The target is a CN hydrolase domain-containing protein from Clostridia.

Target sequence: MNGITVGIRICFEVRFPEYFRELYCQNTDLNVILFYDVSDNNDTDRYNLLKTHLQTRAVENICPILSVSSIAPFQTASTMFVGKSGQIIIECNRNHENLMVCSF

Starting minibinder: RAVFPFYFSEDGSNPQAAVVALEREGDRFRITVREFRSPEEAEEEAADAEEVVWIVVGRGARSVAPRVFRFNL

Folding the sequences together gives this model.
């Protein structure tokens, strides 16, 4: 068809592959995951782990992922766009107001 | 043009918004994400949209909203 199908997931659901596999079974063209994940400190370990989850979920389902995160005192998750090959195509600076533009 | 104002709020008051816009660009789709919008700014960005889907995320939220949306852009 000529439209676009968008799937939505939230926060911890990135840690479990079945949530994105369910979107794959519904033929989503873009998967969006929303994070309300803030901290008093810059938690680089959590941030790096999150990125590996996003890359894996994108490539294993051959579907790009747009990650959109809340602002924080400290933003653990960055807003980013991951291609269907698992490559991080754009990653916004954490704790800043961003304008991100991409195409797929 | 489809627009998702994603609202992030701990208790439903004073939400922050990230506004995601999708529009067709030939055989591809363009995504625009504008962060840290007020609810008023998010409404303004959504005013001219053909499709609008509001989604609210609380801290520790589980997925209770509709999971899949289809747009004819």
């Amino acid at each position: 068809m000529n439209g676009i199908t968008v799937g939505i997931r939230i926060c911890f659901e990135v840690r479990f592959p079945e949530y994105f596999r369910e979107l794959y079974c519904q033929n989503t063209d873009l998967n969006v995951i929303l994070f309300y994940d803030v901290s008093d400190n810059n938690d680089t370990d959590r941030y790096n782990l999150l990125k590996t989850h996003l890359q894996t979920r994108a490539v294993e389902n051959i579907c790009p992922i747009l990650s959109v995160s809340s602002i924080a005192p400290f933003q653990t998750a960055s807003t980013m766009f991951v291609g269907k090959s698992g490559q991080i195509i754009i990653e916004c600076n954490r704790n800043h107001e961003n304008l991100m533009v991409c195409s797929f | 043009r489809a627009v998702f104002p994603f609202y992030f709020s701990e208790d439903g008051s004073n939400p922050q918004a990230a506004v995601v816009a999708l529009e067709r660009e030939g055989d591809r789709f363009r995504i625009t994400v504008r962060e840290f919008r007020s609810p008023e700014e998010a409404e303004e960005e959504a005013a001219d949209a053909e499709e609008v889907v509001w989604i609210v995320v609380g801290r520790g939220a589980r997925s209770v909203a509709p999971r899949v949306f289809r747009f004819n852009l």

All structures and binding outcomes here are computational estimates, and none has been measured.

## Design 1

F6Y+V68I ranks lower than the starting design, which remains the current lead. On the binder's first strand, F6 rests against the target's hydrophobic I8, V32 and L34. Tyrosine keeps only L34 and hydrogen bonds to the backbone of target F35, perhaps a poor trade. On the fifth strand, binder I68 retains target Q26 but loses T28.

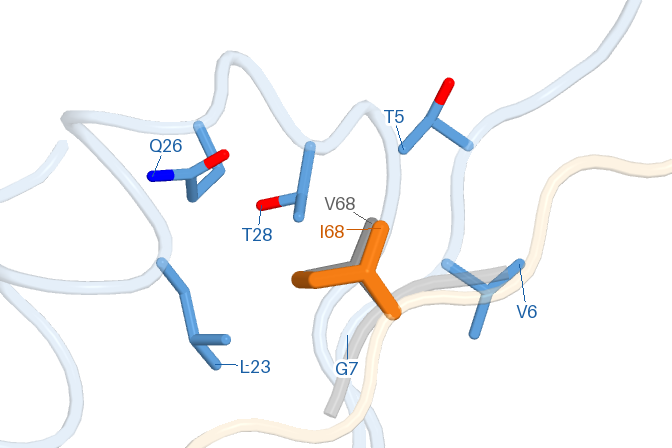
V68I near target Q26 and T28, with the old side chain gray, the new one orange and target residues blue. Throughout, dashed lines are the polar contacts of just the one model drawn; the text follows the consensus of the predictions, so the two can differ.

## Design 2

S9F+V20R+R70P scores far below the current lead. No reliable bound arrangement emerges, so we have no new contacts to inspect. Arginine may be ill-suited to the hydrophobic spot where binder V20 meets target L66, and proline may distort the binder's fifth strand.

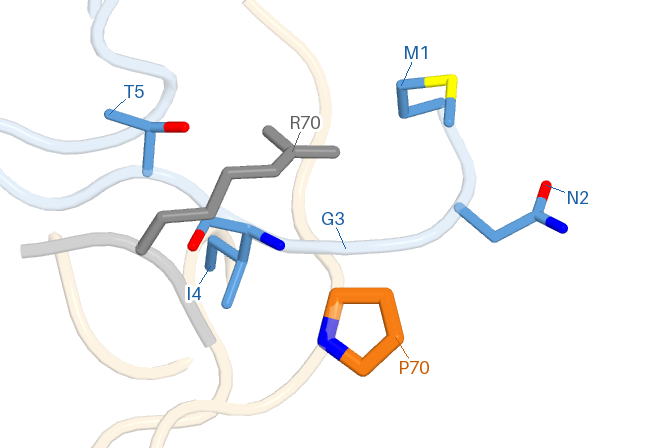
R70P laid onto the earlier design's pose, near target I4 and T5.

## Design 3

R37K+R67D ranks about level with the current lead and is not kept. In a binder loop, K37 engages target E97, which arginine only grazed. Binder D67 preserves the backbone hydrogen bond to target I8 and adds a salt bridge to R9, yet these additions bring no net predicted benefit.

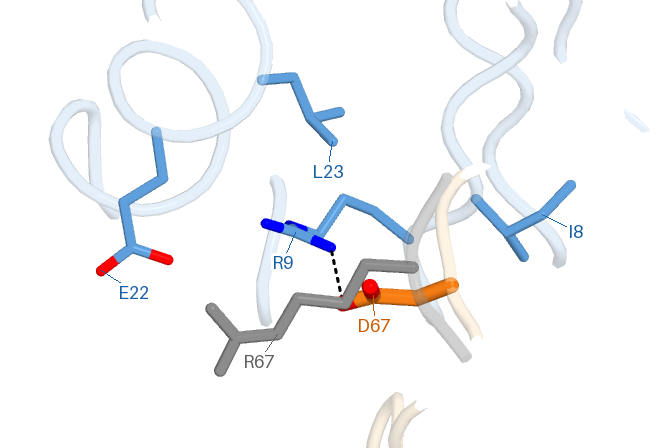
R67D beside target I8 and R9.

## Design 4

Q16F+I31W is expected to reduce affinity. On the binder's second strand, phenylalanine gives up glutamine's hydrogen bond to the backbone of target I71, leaning on S69 and S70 instead. On the third strand, W31 reaches more of the hydrophobic surface around target F81 and F104, but loses L30. Binder F6 and F8 also shed contacts, so the added bulk may unsettle the fit.

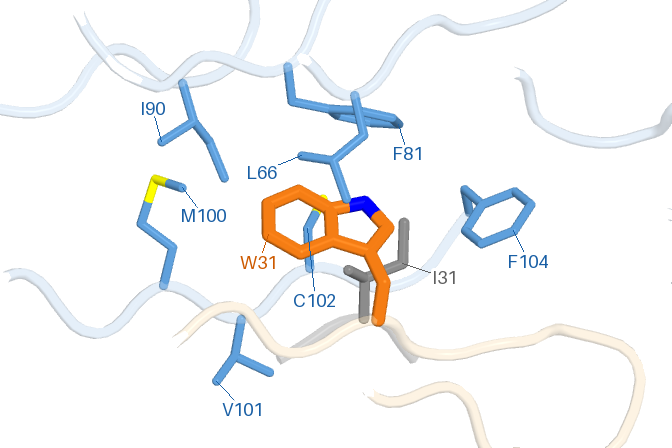
I31W among target L66, F81, C102 and F104.

## Design 5

E35D+F36L is computed to be roughly neutral, and the current lead stands. On the binder's third strand, the shorter D35 loses glutamate's side-chain hydrogen bonds to target T79 and N98. It keeps its backbone bond to N98 and settles against I71 and E97, which may compensate. Binder position 36 hardly meets the target with either residue.

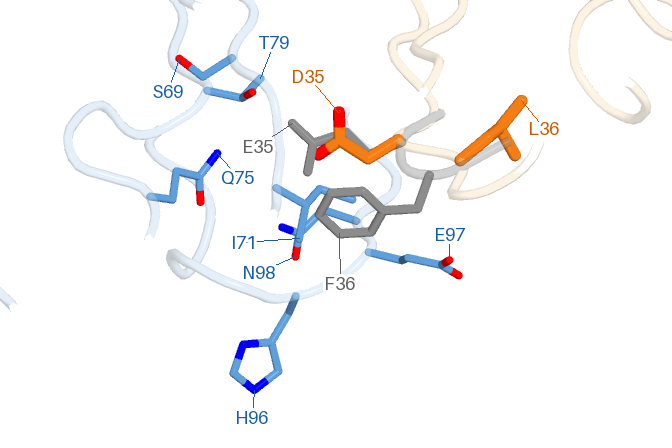
E35D+F36L near target I71, T79, E97 and N98.

## Design 6

Q16D+E35Q+V64A outperforms the starting design in silico and becomes the current lead. Binder D16 keeps the hydrogen bond to the backbone of target I71 and adds one to S70. Binder Q35 retains the bonds to target T79 and N98 and also reaches the backbones of S69 and N98, plausibly because its amide can donate hydrogen bonds where glutamate cannot. Binder loop position 64 makes no lasting contact either way. The richer polar network is a likely explanation, though no swap is tested alone.

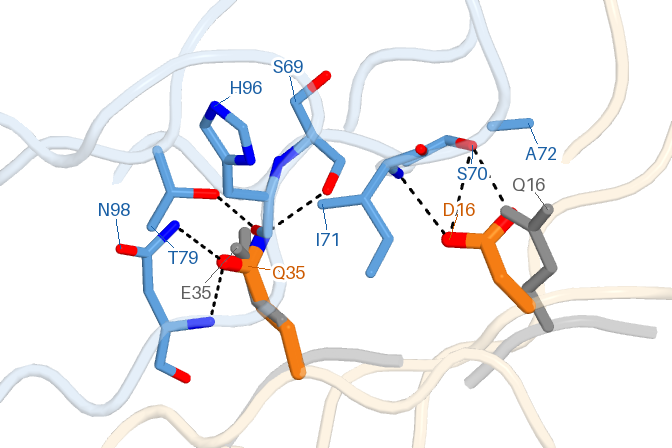
E35Q+Q16D around target S69, S70, I71, T79 and N98.

## Design 7

F6Y+A61R+R67P is computed to be unfavorable. Binder Y6 again loses target I8 and V32, while neighboring binder F4 slips off V6 and I8. Binder R61 finds no steady partner, and P67 keeps its backbone bond to target I8. With tyrosine present in another setback, we can suspect that its hydroxyl suits this hydrophobic patch poorly.

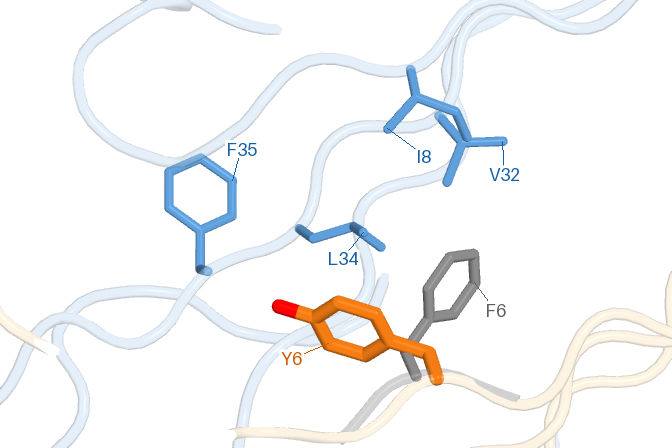
F6Y beside target I8, V32 and L34.

## Design 8

S9I+R28E+I55R scores about the same as the current lead and is set aside. Binder E28 loses arginine's hydrogen bond to the backbone of target S103 but still touches F104, and position 9 remains peripheral. On the fourth strand, binder R55 abandons target I8 and L34. Its neighbors W54 and V56 take over those contacts, possibly cushioning the loss.

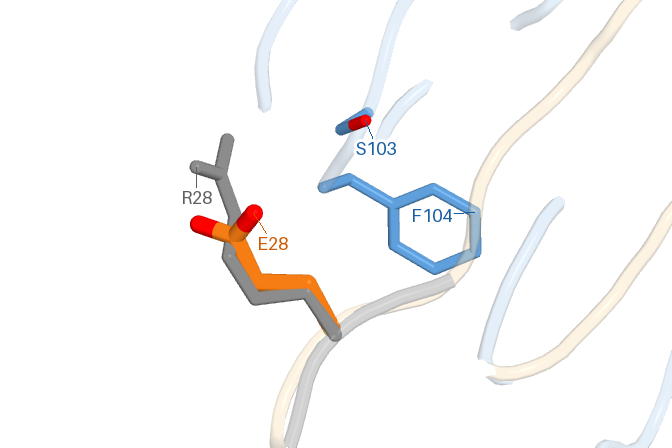
R28E next to target S103 and F104.

## Design 9

R59M+R70I underperforms the current lead in silico. In a binder loop, R59 lies against target V38, whereas methionine has no stable contact. Binder I70 gains a contact with target T5, but binder I55 loses I8. The lost packing may matter, as may removing the positive charges; we cannot separate the two.

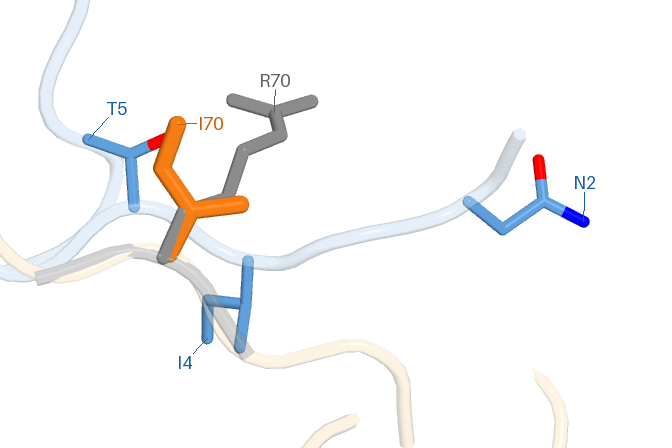
R70I near target I4 and T5.

## Design 10

V33A+R37K+N72H ranks far lower than the current lead. On the binder's third strand, alanine keeps valine's backbone bond to target M100 but no longer reaches L66, probably leaving a hydrophobic gap. Binder K37 lacks the hydrogen bonds that R37 now makes to the backbones of target I71 and N95. R37K appeared harmless earlier, but arginine had no such bonds to lose then. Binder H72, like asparagine, only brushes the target's N-terminus.

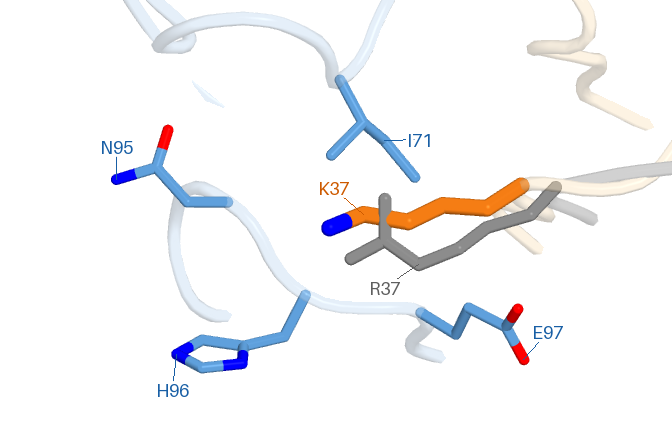
R37K near target I71, N95 and E97.

## Design 11

With V33W+Q35S, affinity is expected to fall. Binder W33 spreads toward target V68, T79 and C92, yet it too loses L66. The short binder S35 cannot reach target S69 or T79, and binder R37 loses its bonds to I71 and N95. Both a smaller and a larger residue at position 33 have now featured in setbacks, suggesting that valine is well sized.

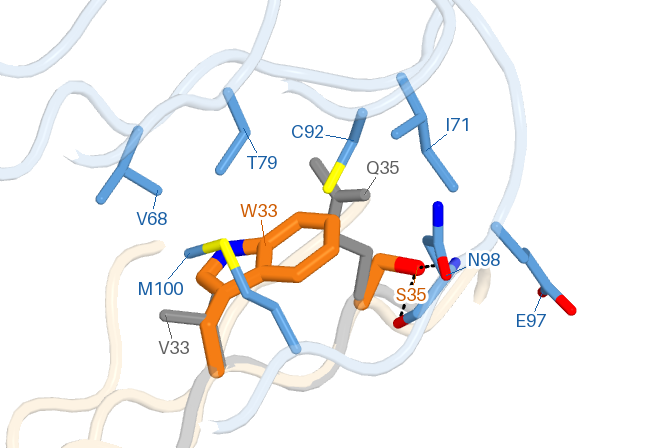
V33W+Q35S near target V68, T79, N98 and M100.

## Design 12

F4L+F6L+A61E performs on a par with the current lead in silico and is not adopted. Binder L4 largely withdraws from target V6 and I8, while L6 holds L34 and trades I8 and V32 for V68. Binder E61 picks up target I10. Unless that addition masks a cost, position 6 seems to need a nonpolar side chain more than an aromatic one.

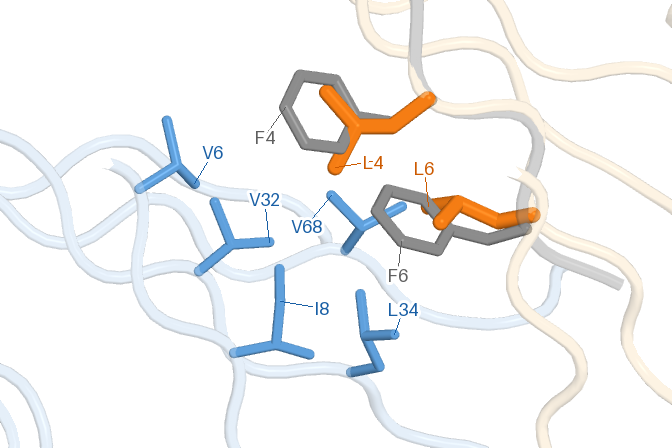
F6L+F4L facing target V6, I8, V32, L34 and V68.

## Design 13

R24V+R30Y scores below the current lead. On the binder's second strand, valine loses arginine's contact with target M1. On the third, Y30 meets target S103 where R30 lay against V101. Binder F4 and F8 also lose hydrophobic contacts, hinting at a wider shift that the local changes do not readily explain.

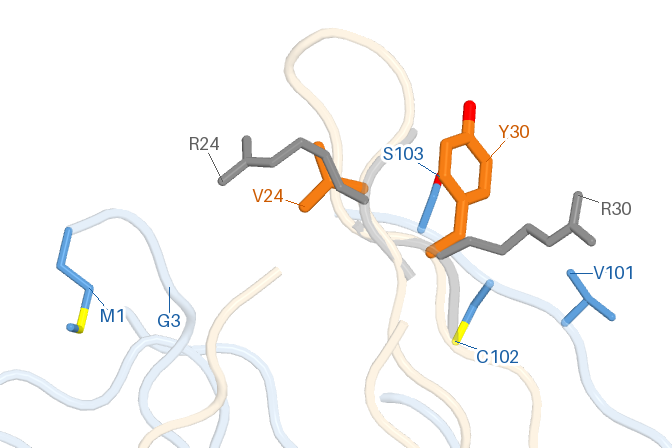
R30Y+R24V near target M1, V101 and S103.

## Design 14

The computed effect of F8L+Q35L is unfavorable. Binder F8, on the first strand, spans target L34 to Y36 and V68 to S70, whereas leucine reaches only S70. Binder L35 retains its backbone bond to target N98, but its nonpolar side chain cannot reproduce glutamine's hydrogen bonds. Either loss could account for the drop.

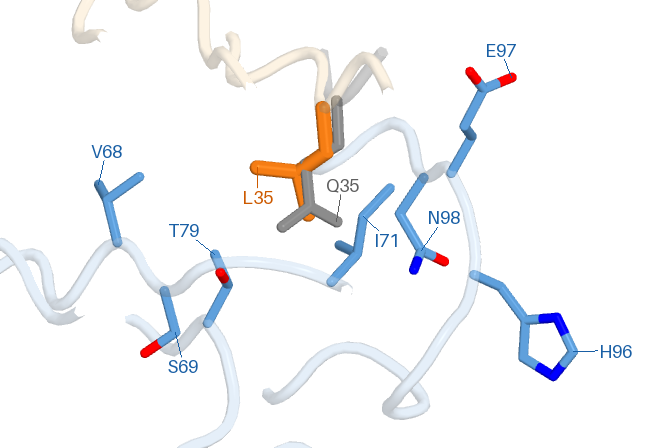
Q35L among target S69, I71, T79 and N98.

## Design 15

P5L+W54R is expected to enhance affinity and becomes the current lead. Neither position, on the binder's first and fourth strands, touches the target steadily before or after. Elsewhere, binder F6 gains target V68 and binder S63 hydrogen bonds to E13, while binder L22 loses L30. These small shifts do not clearly explain the gain. One possibility is that replacing proline, which lacks a backbone NH, steadies the strand carrying F4, F6 and F8.

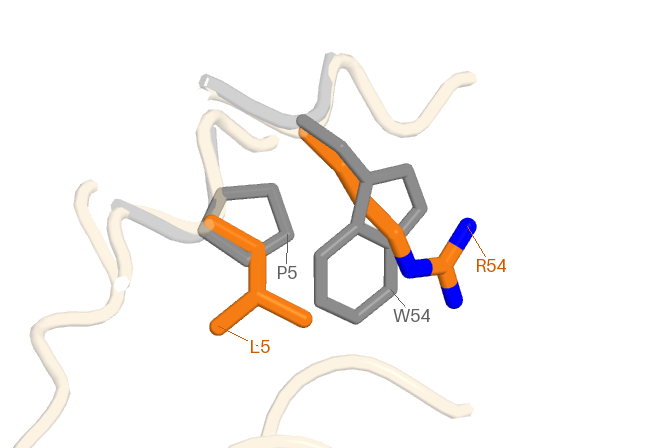
P5L+W54R, with no target residue close enough to be drawn.

## Design 16

F8L+E10Y+D16W is computed to be strongly unfavorable. Binder L8 only skims the surface that phenylalanine covered, and Y10, in the following loop, loses glutamate's contact with target Y36. Binder W16 lies against target S69 and S70 but forfeits aspartate's hydrogen bonds. This echoes the earlier F8L and Q16F designs, suggesting that position 8 needs a broad ring and position 16 a compact polar group.

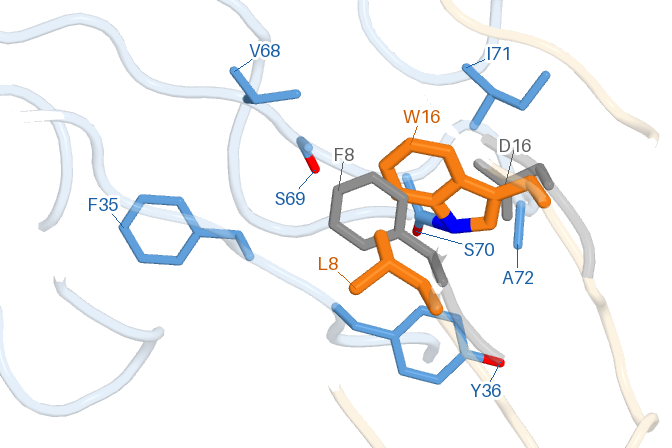
F8L+D16W near target F35, Y36, S69, S70 and I71.

## Design 17

F29Y+V68A ranks alongside the current lead, which stays in place. On the binder's third strand, Y29 preserves the contacts with target I4 and F104 and adds a hydrogen bond to the backbone of G3. Binder A68 keeps target Q26 and loses T28, as isoleucine did, so that contact looks dispensable.

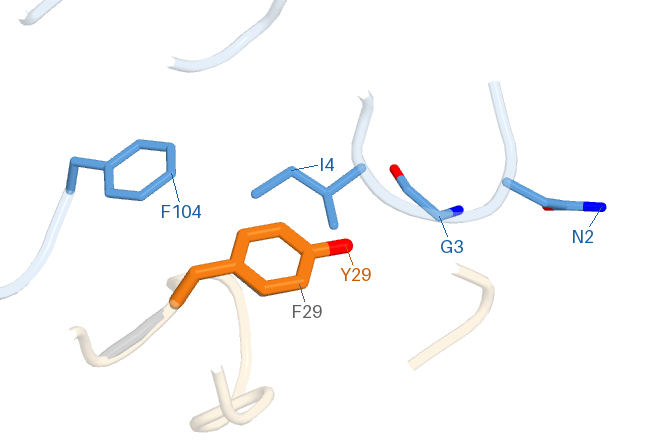
F29Y near target G3, I4 and F104.

## The overall picture

The best design is Design 15, carrying P5L+Q16D+E35Q+W54R+V64A. It ranks far higher than the starting design, and its interface is predicted with confidence.

Final sequence: RAVFLFYFSEDGSNPDAAVVALEREGDRFRITVRQFRSPEEAEEEAADAEEVVRIVVGRGARSAAPRVFRFNL

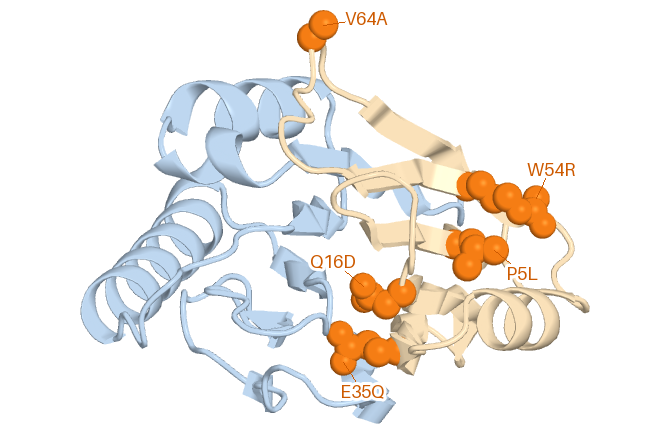
The final complex, with the target pale blue, the binder pale orange and side chains that differ from the start as orange spheres.

The predictions favor a binder that pairs backbone to backbone with two target strands. Binder R67, F69 and F71 follow target I8, V6 and I4, while binder F29, I31, V33 and Q35 follow target F104, C102, M100 and N98.

Alongside this pairing, they favor well-fitted hydrophobic side chains on the binder: phenylalanine at 8, phenylalanine or leucine at 6, and medium-sized branched residues at 31 and 33. Around the target's S70 and I71 loop, they favor hydrogen bonding from binder D16 and Q35, probably supported by R37. The binder's fold may matter too, since the swaps at 5 and 54 help together without touching the target.

The models argue against tyrosine at binder position 6, leucine at 8, aromatics at 16, tryptophan at 31, alanine or tryptophan at 33, serine or leucine at 35, and proline in the fifth strand. Each warning is an inference from combined swaps, but together they suggest keeping the hydrophobic fit and polar network intact rather than adding bulk.